# Antibody substitutions against a DUF3795 domain-containing protein

The target is a DUF3795 domain-containing protein: MNTELLAPCGLYCGVCGVYMTSRDNNQKLKDKLANAYGVTPEQIACKGCLSDEKFVYCQACGIRTCVMEKNYEGCHQCKDFPCKLIDDFPVPVGKKVILRSVPARKKLGTEKWVEEEENRYRCPHCSDQLFRGSRRCGSCKELVETD

The starting antibody Fv, numbered sequentially along each chain: VH: EVQLQESGPSLVKPSQTLSLTCSVTGDLDIDVYYSWIRKFPGNKLEYMGYIDYGGDTYYHPSLKSRISITRDTSKNQYYLQLNSVTTEDTATYYCARFLPNYWGQGTSVTVSS VL: DIVLTQSPATLSVTPGDSVSLSCRASQSVGLSLHWYQQKSHESPRLLIKYVPFSSSGIPSRFSGSGSGTDFTLSINSVETEDFGMYFCQQLLHYPWTFGGGTKLEIK

All structures and effects on binding are computed, not measured, and reflect a prediction model's judgment of the interface.

## 1. Heavy D29S

Heavy D29, in CDR-H1, forms a salt bridge with target R136 and a backbone hydrogen bond with target R135. Serine here is predicted to be harmful. It only grazes these loop arginines, probably because a small neutral side chain cannot replace the charge pairing. The starting design stays.

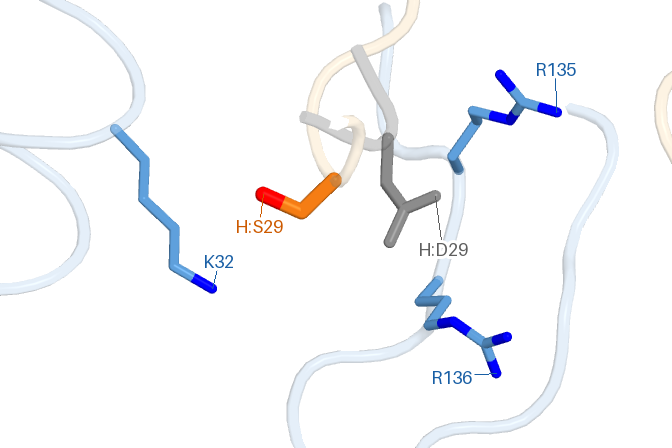
Heavy D29S with target K32, R135 and R136, showing the old side chain in gray, the new one in orange and target residues in blue. Each close-up shows one of several predicted models, with close polar atoms joined by dashes; the discussion ignores those that don't recur across predictions.

## 2. Heavy D29E/light F53I

Heavy D29 pairs with target R136, while light F53, in CDR-L2, rests on target V56. The double variant is predicted to bind more weakly and is dropped. Glutamate keeps the aspartate's contacts and adds a salt bridge to target K32, and isoleucine still meets V56. The contacts do not explain the loss, and either substitution could be responsible.

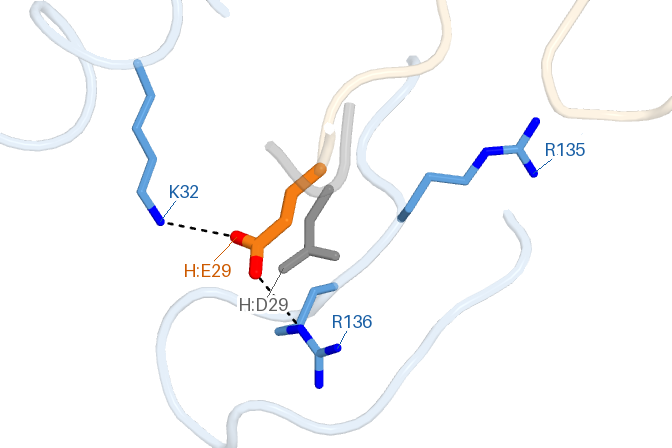
Heavy D29E with target K32, R135 and R136.

## 3. Heavy D56E/light Y94F

Heavy D56, in CDR-H2, makes a salt bridge with target K96, and light Y94, in CDR-L3, brushes target D87, D88 and F89. Together the substitutions are predicted to be very harmful, and neither is kept. The antibody can no longer be placed reliably on the target. Both changes look conservative, but the longer acid, the missing hydroxyl or both may upset the fit.

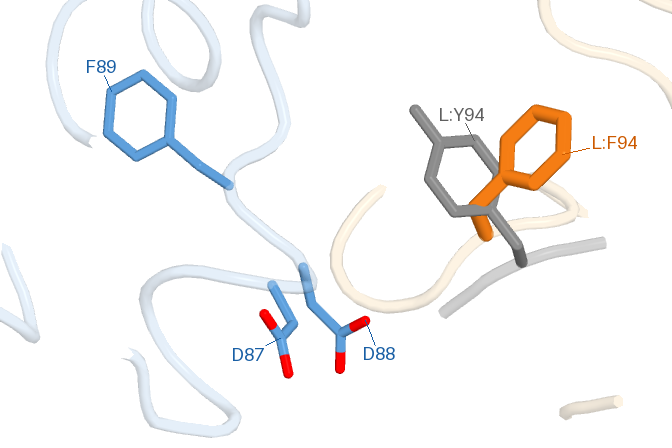
Light Y94F with target D87, D88 and F89.

## 4. Heavy L28T/light L91I

Heavy L28, in CDR-H1, lies against target helix residues K32, N35 and A36. Light L91, in CDR-L3, only skims target P90. This pair is predicted to be helpful, and both substitutions enter the best design so far.

Heavy T28 hydrogen-bonds through its backbone to target R135, while light I91 has no lasting contact. Heavy R97 gains a hydrogen bond to target N35, and light H93 reaches target K84. The CDR loops may be settling more favorably, though neither substitution can be credited alone.

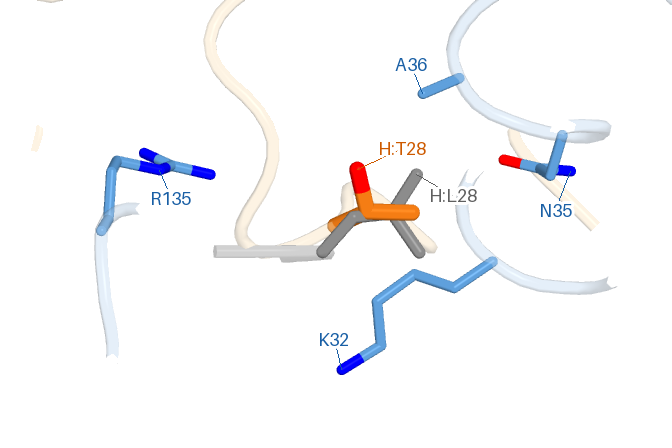
Heavy L28T with target K32, N35, A36 and R135.

## 5. Light Y94M

In the best design so far, light Y94 leans on target D88 and hydrogen-bonds to the backbone of target F89. With methionine, the antibody is predicted to bind more weakly, so tyrosine stays. The D88 contact survives, but the bond to F89 goes, as does heavy R97's bond to target N35. Tyrosine's hydroxyl may matter, since phenylalanine in step 3 also lacked it.

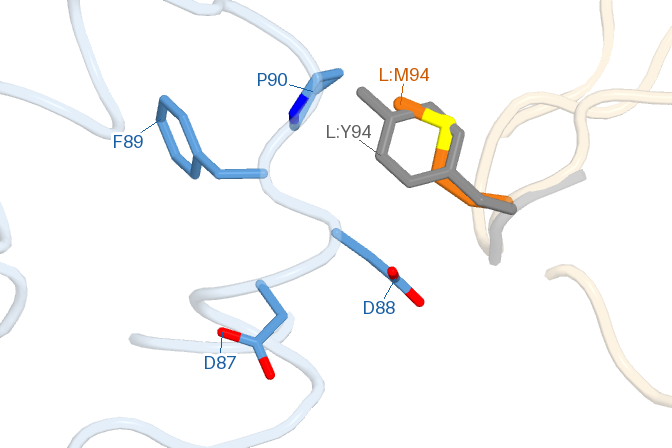
Light Y94M with target D87, D88, F89 and P90.

## 6. Light F53E

Light F53 now sits against Q59 on a target helix. Glutamate is predicted to be very harmful and is discarded. It makes only glancing contact with target Q43 and V56, and light H93 loses target K84. This uncharged patch probably suits a broad aromatic ring better than a carboxylate that prefers water.

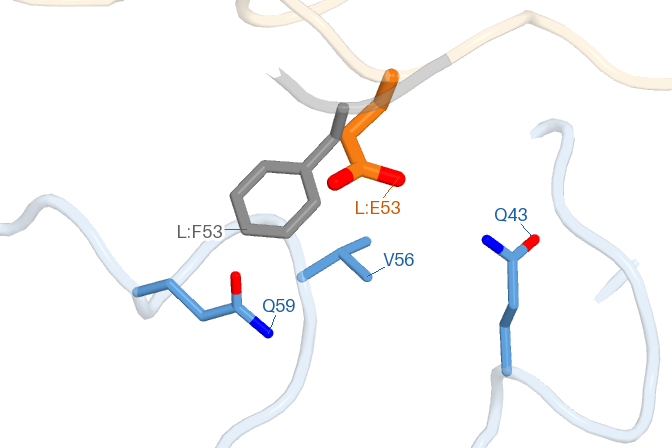
Light F53E with target Q43, V56 and Q59.

## 7. Heavy D29Y

At this stage heavy D29 has salt bridges to both target K32 and R136. The tyrosine variant is predicted to bind more weakly and is set aside. It hydrogen-bonds to K32 and retains the backbone bond to target R135, but both salt bridges vanish, and heavy I30 loses target K32 and L33. A neutral ring seems a poor substitute for an acid among basic residues.

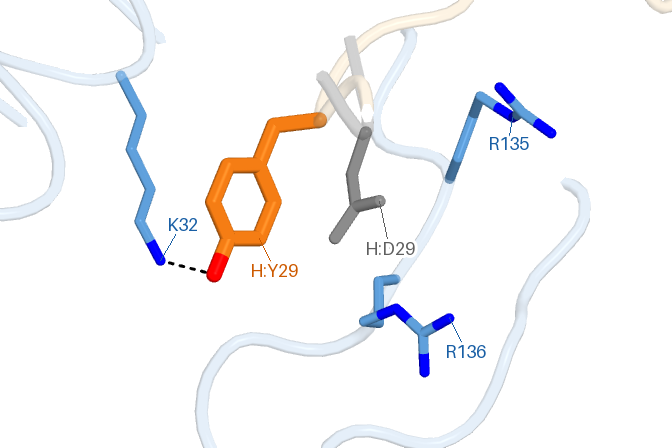
Heavy D29Y with target K32, R135 and R136.

## 8. Light L31I

Light L31, in CDR-L1, touches target A60. Swapping it for isoleucine is predicted to be harmful, so leucine remains. The A60 contact persists, while heavy R97 loses its hydrogen bonds to target N35. Branching closer to the backbone might shift the fit, but the local contacts offer no clear explanation.

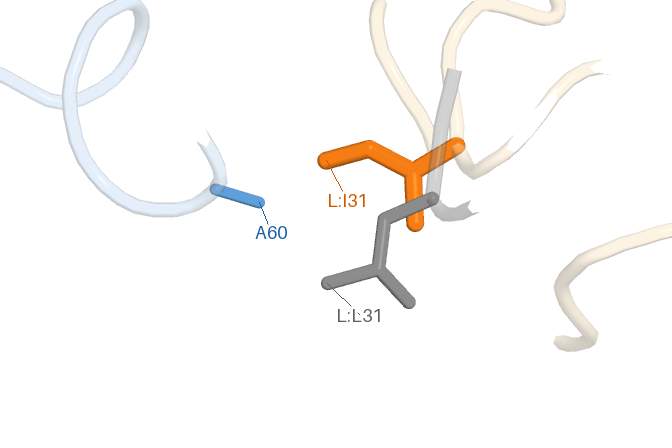
Light L31I with target A60.

## 9. Heavy Y53Q

Heavy Y53, in CDR-H2, lies against target R135. The antibody is predicted to bind more weakly with glutamine, which is not retained. Glutamine still reaches R135, though heavy I30 loses target K32. An aromatic face probably complements arginine's flat, charged end better than a flexible amide does.

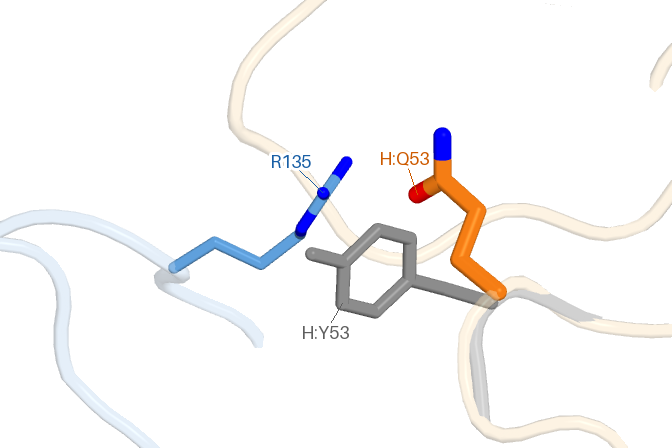
Heavy Y53Q with target R135.

## 10. Heavy F98W

Heavy F98, in CDR-H3, nestles against target Y37 and Y57. Tryptophan is predicted to be very harmful, and phenylalanine stays. The larger ring keeps both contacts, reaches target V91 and hydrogen-bonds to the backbone of Y37. These gains do not account for the result, although the extra bulk may strain a snug site.

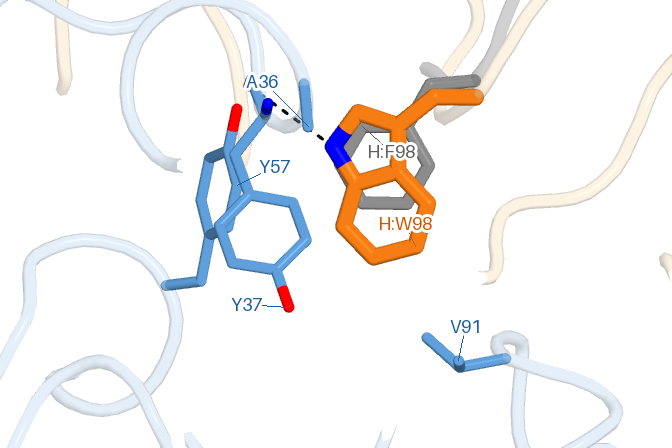
Heavy F98W with target A36, Y37, Y57 and V91.

## 11. Heavy D56Q/light H93W

Heavy D56 pairs with target K96, while light H93, in CDR-L3, touches target K84 and hydrogen-bonds to target D88. The combination is predicted to bind more weakly and is dropped. Glutamine has no stable contact, and tryptophan spreads over target K84, L85 and D88 without the hydrogen bond. Losing either polar interaction could explain the decline.

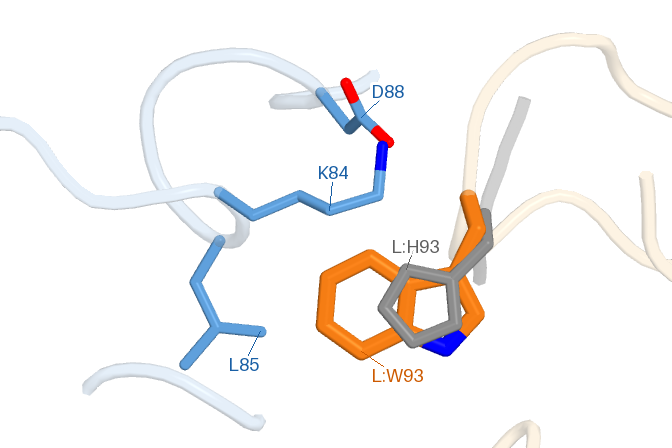
Light H93W with target K84, L85 and D88.

## 12. Heavy L99D/light L92Q

Heavy L99, in CDR-H3, presses on target Y57, and light L92, in CDR-L3, grazes target L85 and D88. These substitutions are predicted to be very harmful together, and both leucines stay.

The new side chains scarcely meet the target. Heavy F98 loses target Y57 and heavy N101 loses target G38, despite gains elsewhere such as a salt bridge from heavy D52 to target K96. A charge beside the target's tyrosines is a plausible cause, but the glutamine may contribute.

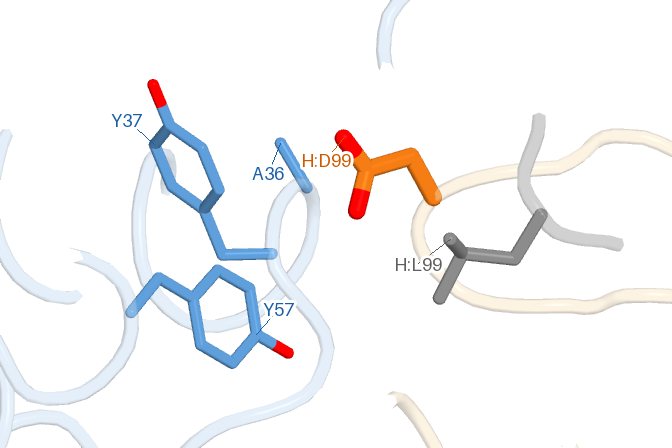
Heavy L99D with target A36, Y37 and Y57, with the old binder overlaid on the new pose.

## 13. Heavy N101I

Heavy N101, in CDR-H3, contacts target G38. With isoleucine the antibody is predicted to bind more tightly, making this the best design so far. The new side chain covers target Y37 as well as G38, and a nonpolar group likely suits that surface better than an amide. The gain comes even though heavy D29 loses its salt bridge to target K32 and heavy R97 its bonds to target N35.

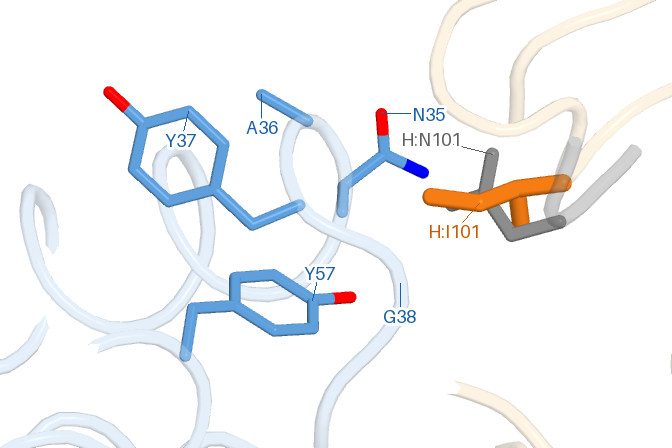
Heavy N101I with target N35, A36, Y37, G38 and Y57.

## 14. Light G30L

Light G30, in CDR-L1, has no consistent contact with the target. Leucine is predicted to be harmless but brings no advantage, so glycine stays. The added side chain just brushes target G62, suggesting a peripheral position with room to spare.

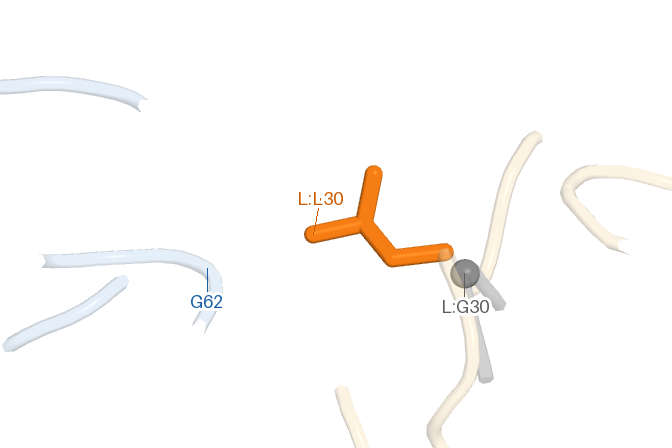
Light G30L with target G62.

## 15. Heavy P100L

Heavy P100, in CDR-H3, makes no lasting contact with the target. Leucine is predicted to be helpful and joins the best design so far.

It makes no steady contact either, but other residues shift. Heavy D31 reaches target V93, heavy Y33 hydrogen-bonds to the backbone of target P90, and heavy D52 pairs with target K96. Hydrogen bonds from heavy Y102 to target N35 and from light Y94 to target F89 are lost. Removing proline's backbone constraint may let the antibody seat itself better.

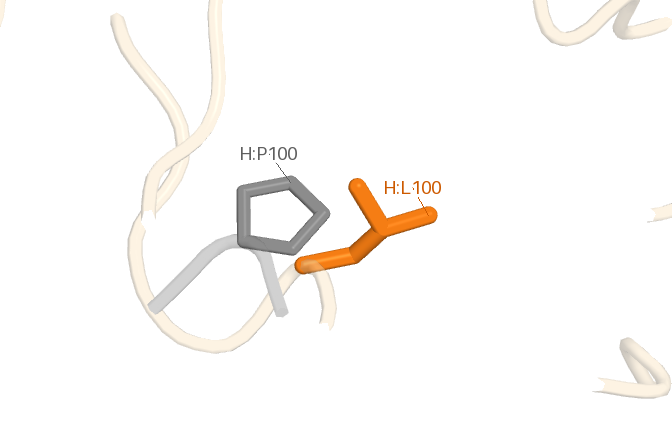
Heavy P100L, with no target residue near enough to be drawn.

## 16. Heavy G26S/heavy R97M

Heavy G26, in CDR-H1, skims target N35, and heavy R97, in CDR-H3, now only skims target N35 and A36. The pair is predicted to be harmless, with no gain, and is not carried forward. Serine stays marginal, methionine settles against A36, and heavy I30 loses target K32. The arginine's charge appears dispensable in this setting.

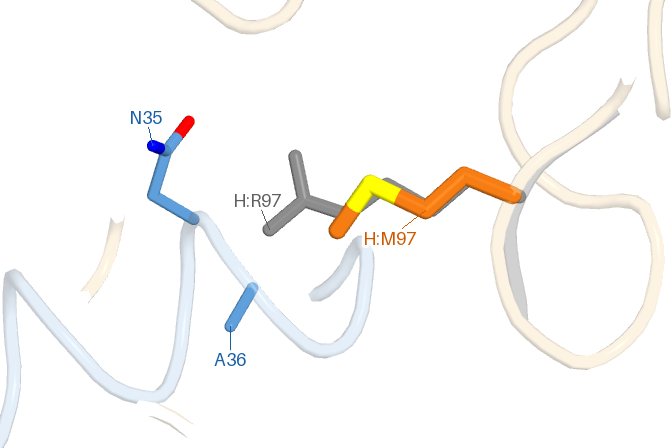
Heavy R97M with target N35 and A36.

## 17. Heavy D29K

Heavy D29 still holds its salt bridge to target R136 and its backbone bond to target R135. The lysine variant is predicted to bind more weakly, so aspartate remains. The backbone bond survives, but a positive charge now sits near R136, where repulsion is likely. Serine, tyrosine and lysine all point to a need for negative charge here, while glutamate was never tested alone.

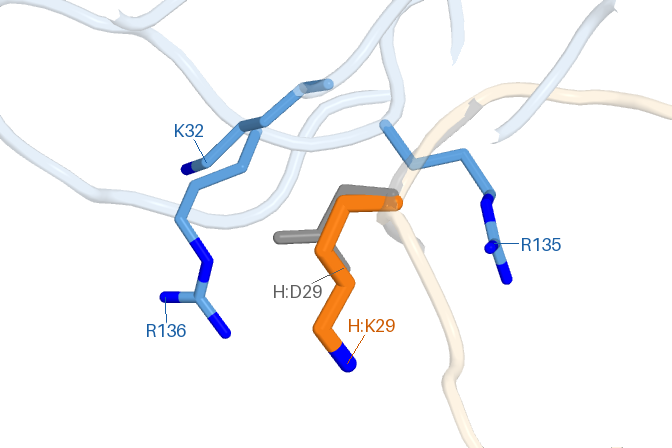
Heavy D29K with target K32, R135 and R136.

## The best design overall

The final antibody carries heavy L28T/P100L/N101I and light L91I. It has a confidently modelled interface and is predicted to bind much more tightly than the starting design.

Its sequence is: VH: EVQLQESGPSLVKPSQTLSLTCSVTGDTDIDVYYSWIRKFPGNKLEYMGYIDYGGDTYYHPSLKSRISITRDTSKNQYYLQLNSVTTEDTATYYCARFLLIYWGQGTSVTVSS VL: DIVLTQSPATLSVTPGDSVSLSCRASQSVGLSLHWYQQKSHESPRLLIKYVPFSSSGIPSRFSGSGSGTDFTLSINSVETEDFGMYFCQQILHYPWTFGGGTKLEIK

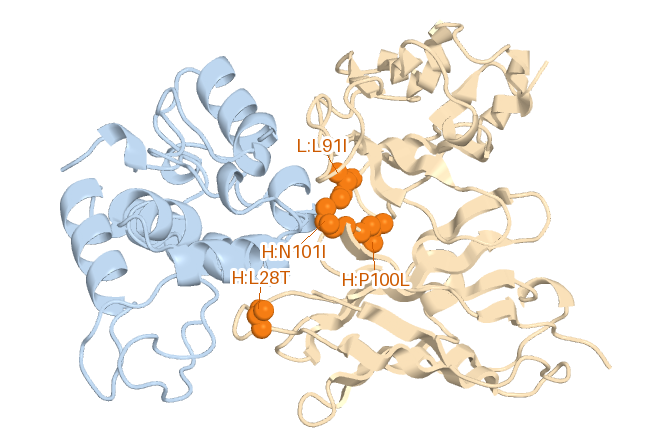
The final complex, with the target in pale blue, the antibody in pale orange and side chains that differ from the start as orange spheres.

## What this target wants from a binder

The predictions favor a nonpolar center around target Y37, G38, Y57, P90 and V91, covered by heavy F98, L99 and I101. Phenylalanine is preferred to tryptophan at heavy 98, and leucine to proline at heavy 100, apparently for loop shape. Alongside, heavy I30 covers target L33, A36 and F131, and light L31 and F53 meet target A60 and Q59.

Around that center, the predictions favor acids facing basic residues: heavy D27 with target R135, heavy D29 with target R136, and heavy D52 and D56 with target K96. They also favor keeping aromatic heavy Y53 against R135, and light H93 and Y94 at target D88.

They argue against a neutral or positive residue at heavy 29, an acid at light 53 and probably one at heavy 99. Extra contacts alone are no guide, and even a swap as mild as light L31I can weaken predicted binding.